# Antibody substitutions against a VRR-NUC domain-containing protein

The target is a VRR-NUC domain-containing protein: MASGFQNRIKREYEKKGYKVIKLAKTNANGITDLMCLKDGKSIFIESKEANDSLKELQKYRIDELKALGFDAFCLQDGKGRVYG

The starting antibody Fv, numbered sequentially along each chain: VH: QVQLVQSGAEVKKPGSSVKVSCKASGGTLGDYLVGWVRQAPGQGLEWVGSVIADYGMINYARKFQGRVTITADKSSNIAYMELTSLRFEDTAVYYCARDLDIYTDDGDPELTLTMAVWGQGTTVTVSS VL: QSALTQPPSASGSPGQSVTISCTGTYNDDVDIDKISWYQQHAGKVPKLMIFEVNQRASGVPDRFSGSKSGNTASLTVSGLQAEDEADYYCSSVNIFSLRLVFGGGTKLTVL

Structure prediction before any mutation:
């Protein structure tokens, strides 16, 4: 079965030495899809397929994580970093 | 099958420190969550702190902040918990535990953030 | 006081079903708690029974099951056996802080 864009992001960060945890299975509303751990820090990544859009609640959660000192952003297939 | 073997019982004076070791065999520690949990006589389980050593993630319960240091040595496959400024209420059995081995559909290991494999416990008695 | 509240005791007769509750305090807009259940016989080390709300750990009989509704997780033991007499603890992890908490424990007595 072909991997989605989220799995491609996961593999790319694993190659960079991150431990990648998928949050979707346990996700509360609006939080990002991935949490990446390295060197005592957490990065939160929302993934969007090419024809999807970033919702206002998801923008709010990314802003909230950044205010708490975490790196957080949205990647969209074919467009790169589109928010955060 | 991973097994965790802890160092032996300790009797300590108030104000001193204790360092408990937890050695893994049949598996690794560094890329998994390793937790430390204590249980005072007749009491419930209390989380002390956790580490994911290969990724530098270290977290302590607020009650122990400033008195506990949790480390792991990847090369020896041993985790440590050191508790300082010991008090009578620190008398407890101290357990180490490691996260479960689970693999995704893609065959990649996954972190479940649970404590699936437990050491035998180390009794620490604080007595004057 | 624990952020996860369990009844201090529960009981049942052999063959019956018993349900142990674990109720959390919700205090933010994100709920990513992972609920696990641990069994501890007197004088023994704890054993993971259920993780991720309803997944049985390896070797755990299917008469142990977990569920969650709202802010309450439940462990159900069906076909109760004498060997099920033990203390039971729920736990949760905050995915952002990676901090864990245990419930206060429930002593299950088989009558």
């Amino acid at each position: 079965m072909a991997s989605g864009f989220q799995n491609r992001i996961k593999r790319e960060y694993e190659k960079k030495g991150y431990k990648v945890i998928k949050l979707a299975k346990t996700n509360a509303n609006g939080i990002t899809d991935l949490m990446c751990l390295k060197d005592g820090k957490s990065i939160f990544i929302e993934s969007k397929e090419a024809n999807d859009s970033l919702k206002e609640l998801q923008k709010y959660r990314i802003d909230e994580l950044k205010a708490l000192g975490f790196d957080a952003f949205c990647l969209q297939d074919g467009k790169g970093r589109v928010y955060g | 099958q991973v097994q965790l073997v802890q160092s032996g019982a300790e009797v300590k004076k108030p104000g001193s420190s204790v360092k408990v070791s937890c050695k893994a065999s049949g598996g690794t520690l560094g890329d998994y969550l390793v937790g430390w949990v204590r249980q005072a006589p007749g009491q419930g389980l209390e989380w002390v702190g956790s580490v994911i050593a290969d990724y530098g993630m270290i977290n302590y319960a607020r009650k122990f902040q400033g008195r506990v240091t949790i480390t792991a040595d990847k090369s020896s496959n041993i985790a440590y918990m050191e508790l300082t400024s010991l008090r009578f209420e620190d008398t407890a059995v101290y357990y180490c535990a490691r996260d479960l081995d689970i693999y995704t559909d893609d065959g990649d290991p996954e972190l479940t953030l649970t404590m699936a494999v437990w050491g035998q416990g180390t009794t620490v008695t604080v007595s004057s | 006081q624990s952020a996860l509240t369990q009844p201090p005791s529960a009981s049942g007769s052999p063959g019956q079903s018993v349900t142990i509750s674990c109720t959390g305090t919700y205090n933010d807009d994100v709920d990513i708690d992972k609920i696990s259940w641990y069994q501890q016989h007197a004088g023994k080390v704890p054993k993971l029974m259920i993780f991720e709300v309803n997944q049985r750990a390896s070797g755990v009989p299917d008469r142990f099951s977990g569920s969650k509704s709202g802010n309450t997780a439940s462990l159900t033991v069906s076909g109760l056996q004498a060997e099920d007499e033990a203390d039971y603890y729920c736990s949760s992890v905050n995915i952002f802080s990676l901090r864990l908490v245990f419930g206060g424990g429930t002593k299950l007595t088989v009558l």

However plausible they seem, all structures and binding effects here are predicted, not measured.

## VH Y55F

What does VH Y55F do in CDR-H2? It ranks far lower than the starting design, which remains the parent. The tyrosine lies against target Y18, K19 and L37, and its backbone hydrogen-bonds to that of D39 and G40. Phenylalanine yields no reliable pose, suggesting that the hydroxyl matters, although those backbone bonds do not explain why.

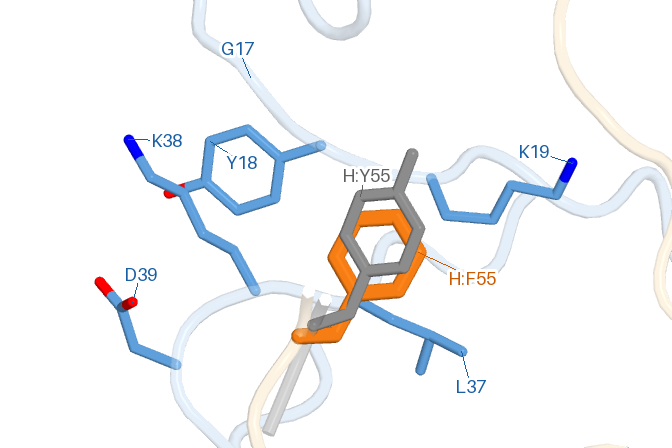
VH Y55F on the parent's pose near target Y18, K19 and L37, with the old side chain gray, the new one orange and the target blue. In every panel, a dashed line is a polar contact in that particular model; a bond that most other predictions lack is treated as absent in the text.

## VL L98I

How does VL L98I fare in CDR-L3? This substitution ranks far lower and is dropped. Leucine only grazes target M35 and L37, yet its isomer leaves the complex without a dependable model. Branching closer to the backbone may suit this spot poorly.

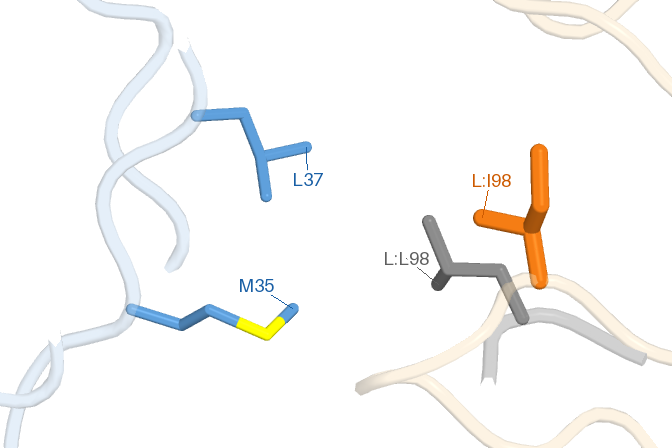
VL L98I on the parent's pose, beside target M35 and L37.

## VL F96V

What follows from VL F96V, in the same loop? The design ranks higher and becomes the parent. Phenylalanine rests on target I31, F44 and L65. Valine keeps F44 and L65 and trades I31 for F70, while VH M57 gains target K41. A smaller hydrophobic group probably settles more easily into this nonpolar patch.

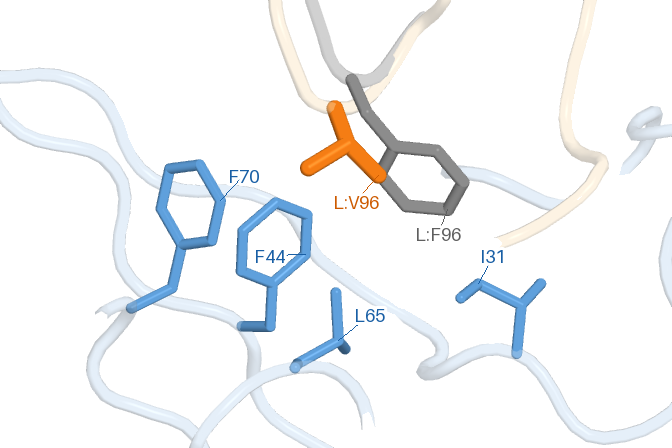
VL F96V among target I31, F44, L65 and F70.

## VH L113Y

What is the effect of VH L113Y in CDR-H3? It ranks far lower, so the parent stays. The leucine has no consistent target contact, and with tyrosine no convincing pose emerges. The ring may crowd the loop or the interface.

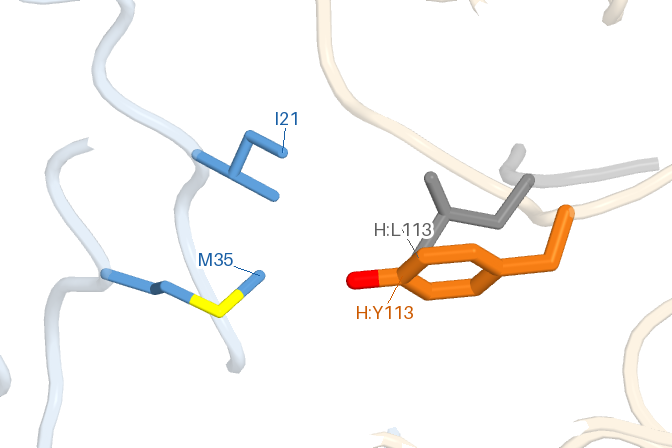
VH L113Y on the parent's pose, near target I21 and M35.

## VH D31L, VH L111T and VL D31N

What do VH D31L, VH L111T and VL D31N do together? The ranking is about level, and none is kept. In CDR-H1, VH L31 gains a backbone hydrogen bond to target K19, and in CDR-H3, VH T111 preserves the packing on target I21. In CDR-L1, VL N31 loses a faint contact with target N27. VL L98 also settles against target L37, but these changes bring no net benefit.

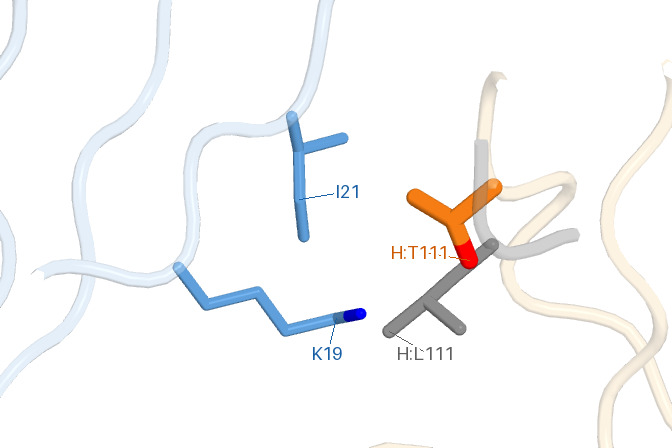
VH L111T beside target K19 and I21.

## VH L111A, VL D29S and VL I95V

How does the combination of VH L111A, VL D29S and VL I95V compare? It ranks far higher, and all three enter the parent. VH A111 gives up the packing on target I21, while VL V95 in CDR-L3 shifts from target M35 to L23. Neither residue at VL 29 has a steady contact here, and VH D31 gains a backbone hydrogen bond to target K19. Smaller side chains may let the loops seat better, but no single substitution can be credited.

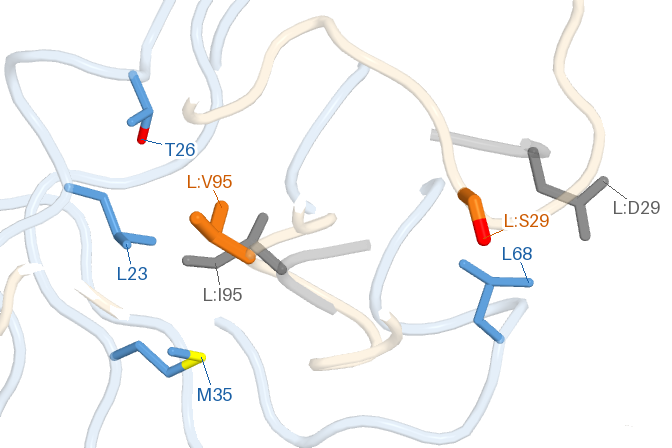
VL I95V and VL D29S with target L23, T26, M35 and L68.

## VH P109K

What happens with VH P109K in CDR-H3? The rank hardly moves, and proline stays. Both residues merely brush target K10. VH D108 gains a salt bridge to that lysine and VL V30 meets target E64, so added contacts need not improve a design.

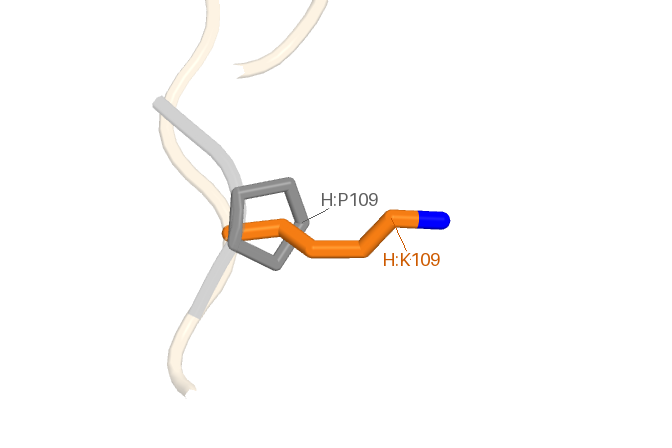
VH P109K, with no target residue close enough to draw.

## VH D105E

Where does VH D105E, also in CDR-H3, leave the design? It ranks about the same and is set aside. Neither acid holds a target contact, which probably makes the extra methylene unimportant.

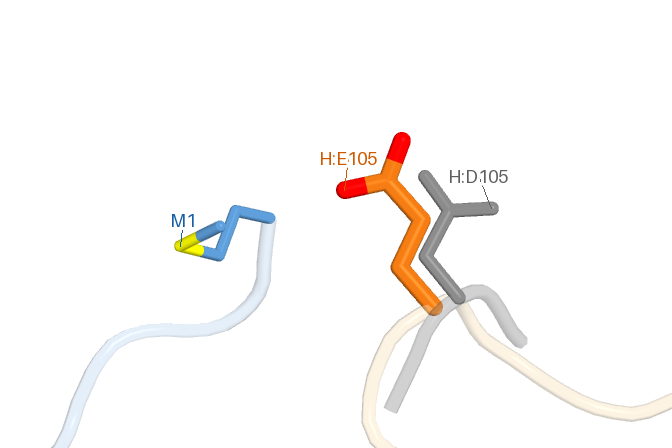
VH D105E near target M1.

## VH L113V

How does VH L113V perform? It ranks lower, and leucine is retained. Valine packs against target I21, which leucine only skims in this parent, so the contacts do not explain the loss. Since tyrosine also loses, leucine's particular shape may support the loop.

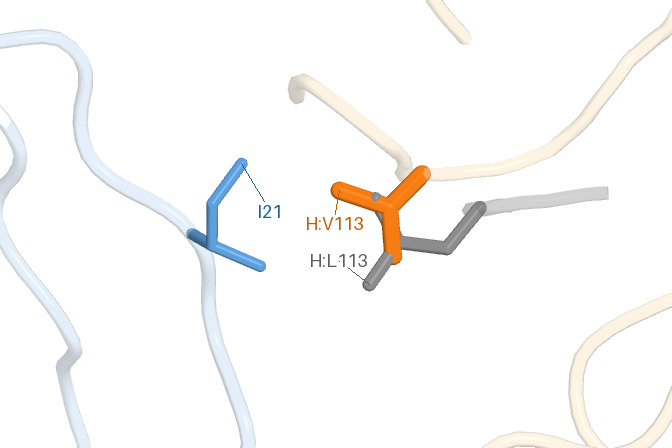
VH L113V beside target I21.

## VH Y55K, VL K34S and VL V96W

What comes of VH Y55K, VL K34S and VL V96W together? The trio ranks far lower and is discarded. No trustworthy pose remains. Lysine replaces the ring lying on target Y18, K19 and L37, and tryptophan adds bulk where valine meets target L65 and F70. Either could be responsible, and VL K34S cannot be cleared even though the original lysine has no steady target contact.

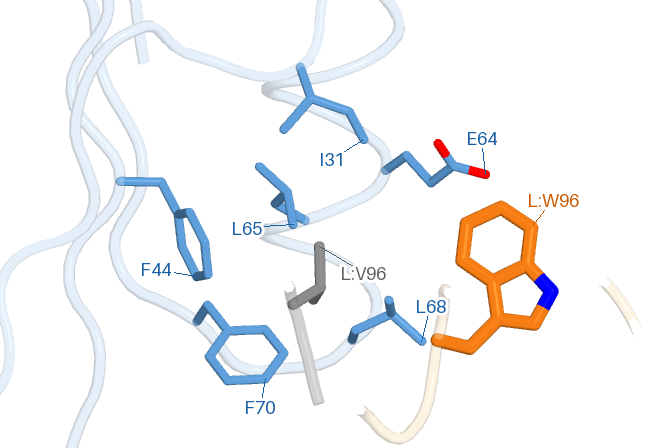
VL V96W on the parent's pose, among target F44, L65, L68 and F70.

## VL L98K

What does VL L98K change? The variant ranks far lower, leaving the parent in place. The light contact with target M35 and L37 gives way to an unreliable model. A charge is likely unwelcome beside these nonpolar strand residues, and the isoleucine result suggests that shape matters too.

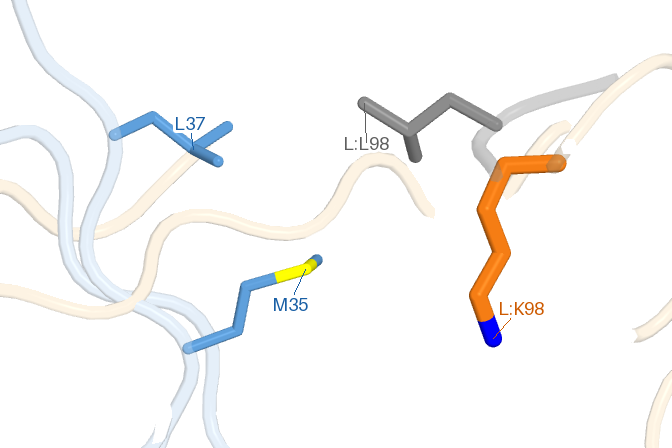
VL L98K on the parent's pose, beside target M35 and L37.

## VH E110N

How does the design respond to VH E110N in CDR-H3? It ranks higher and takes over as the parent. Glutamate packs against target K22 and forms a salt bridge with it. Asparagine keeps the packing but hydrogen-bonds to the K22 backbone instead, and VH A111 now reaches target I21. A short amide gripping the strand's backbone may position the loop better than a flexible charge pair does.

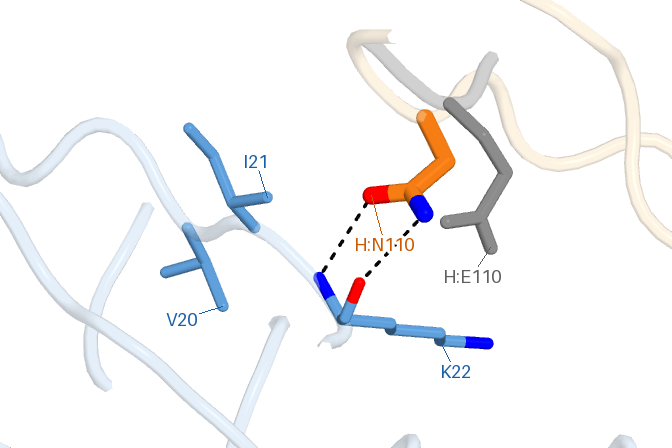
VH E110N alongside target V20, I21 and K22.

## VH I52V, VH P109F and VL E52R

What is the result of combining VH I52V, VH P109F and VL E52R? The set ranks far lower and is not adopted. In the parent, VH I52 in CDR-H2 grazes target K19 and L37, VH P109 grazes target K10, and VL E52 in CDR-L2 has no lasting contact. The variant cannot be placed with confidence, and such slight contacts do not reveal the cause.

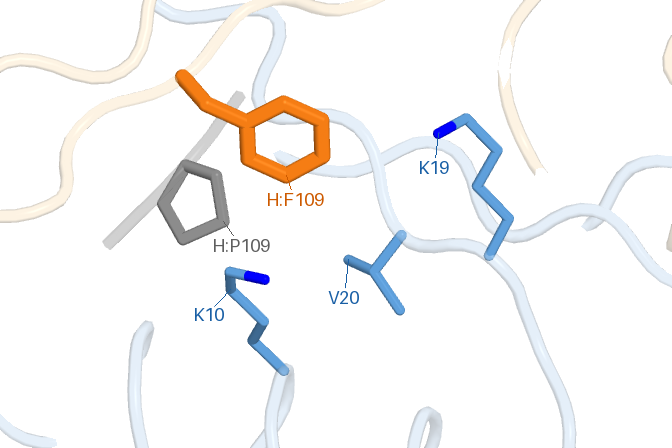
VH P109F on the parent's pose, near target K10, K19 and V20.

## VL E52Q

What about VL E52Q? The ranking is essentially unchanged, and glutamate stays. Neither side chain steadily engages the target, so the negative charge appears dispensable.

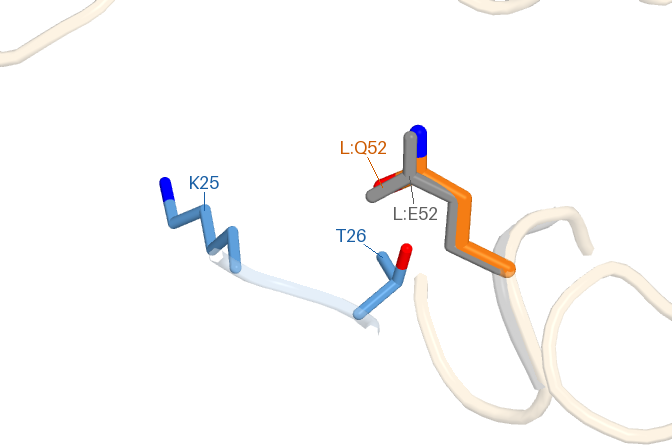
VL E52Q near target K25 and T26.

## VL N54P

How does VL N54P fare in CDR-L2? It roughly ties with the parent and is not carried forward. This position has no regular target contact with either residue. Elsewhere, VL V30 picks up target L68 and VL I32 picks up target N29, to no clear advantage.

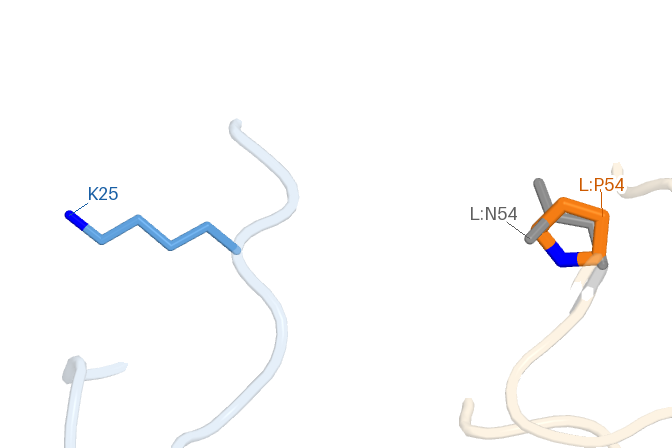
VL N54P near target K25.

## VH L113W

What does VH L113W do? This design ranks far lower and is dropped. Leucine now packs on target I21, whereas tryptophan gives no credible pose. With both aromatics and valine losing, the position seems to need leucine's size and shape.

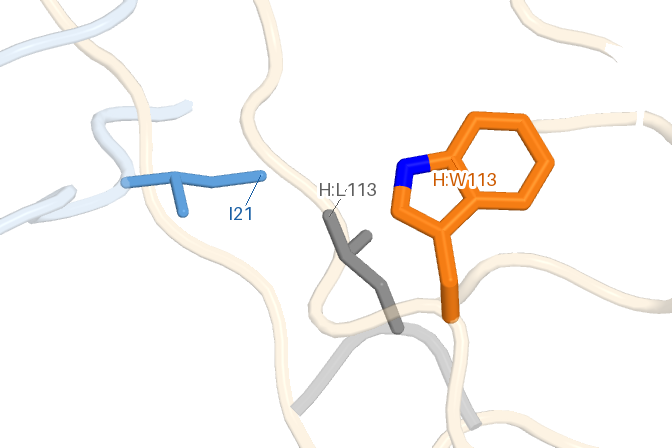
VH L113W on the parent's pose, beside target I21.

## VH Y55F, VH P109Y and VH A111P

How do VH Y55F, VH P109Y and VH A111P work together? They rank far lower, and the parent stands. The pose becomes uncertain, including the packing of VH 55 on target Y18, K19 and L37, of VH 111 on target I21, and the faint touch of VH 109 on target K10. VH Y55F alone causes a large drop in the first step, so the other two cannot be judged.

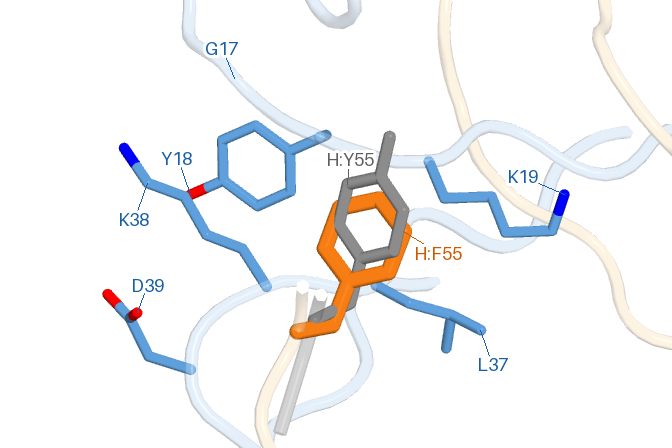
VH Y55F on the parent's pose, near target Y18, K19, L37 and D39.

## VL S29V

What is the effect of VL S29V in CDR-L1? It ranks about even, and serine is kept. Valine has no hydroxyl and loses the hydrogen bond that serine now makes to target E64. VH D108 also switches its salt bridge from target R11 to K22, suggesting that neither original polar contact is essential.

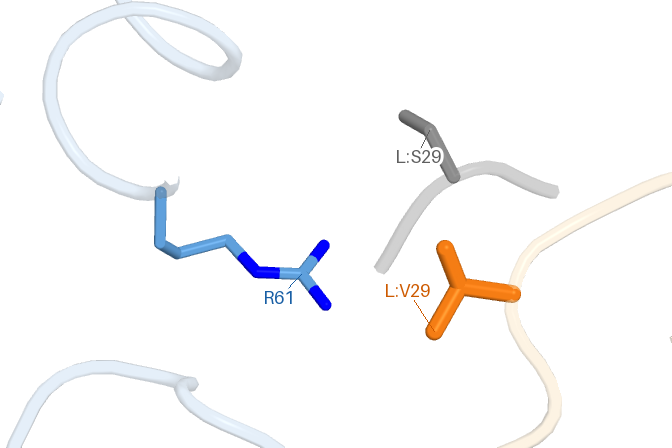
VL S29V near target R61, with the parent laid onto the new pose.

## The resulting design

The best design overall comes from the VH E110N step and also carries VH L111A, VL D29S, VL I95V and VL F96V. It ranks far higher than the start and has a confidently predicted interface.

Its sequence is: VH: QVQLVQSGAEVKKPGSSVKVSCKASGGTLGDYLVGWVRQAPGQGLEWVGSVIADYGMINYARKFQGRVTITADKSSNIAYMELTSLRFEDTAVYYCARDLDIYTDDGDPNATLTMAVWGQGTTVTVSS VL: QSALTQPPSASGSPGQSVTISCTGTYNDSVDIDKISWYQQHAGKVPKLMIFEVNQRASGVPDRFSGSKSGNTASLTVSGLQAEDEADYYCSSVNVVSLRLVFGGGTKLTVL

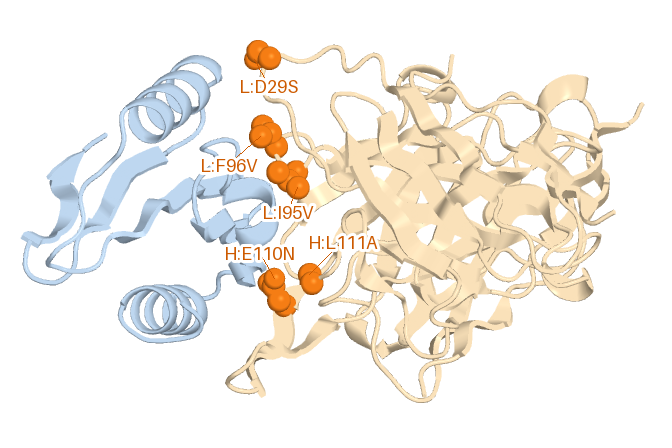
The whole complex, with the target pale blue, the binder pale orange and the substituted side chains as orange spheres.

## What this target wants from a binder

The predictions favor compact hydrophobic side chains on the target's nonpolar surface. In CDR-L3, that means valine at VL 96 against target L65 and F70, and leucine at VL 98 against target L37. In CDR-H3, leucine at VH 113 covers target I21. VH A111, also on target I21, and VL V95, on target L23, belong to the best design but gain only as part of a group.

The models also favor hydrogen bonds to the target's backbone. Tyrosine at VH 55 supplies them at target D39 and G40 while packing on Y18, K19 and L37, beside VH M57, which is never varied. Asparagine at VH 110 supplies another at target K22 and outranks a salt-bridging glutamate. The polar contacts of VL S29 and VH D108 look more negotiable, and VH 105, VH 109, VL 52 and VL 54 each tolerate the single substitution tried.

The changes to avoid, on these predictions, are removing the hydroxyl from VH Y55, putting an aromatic ring or valine at VH 113, and putting isoleucine or lysine at VL 98.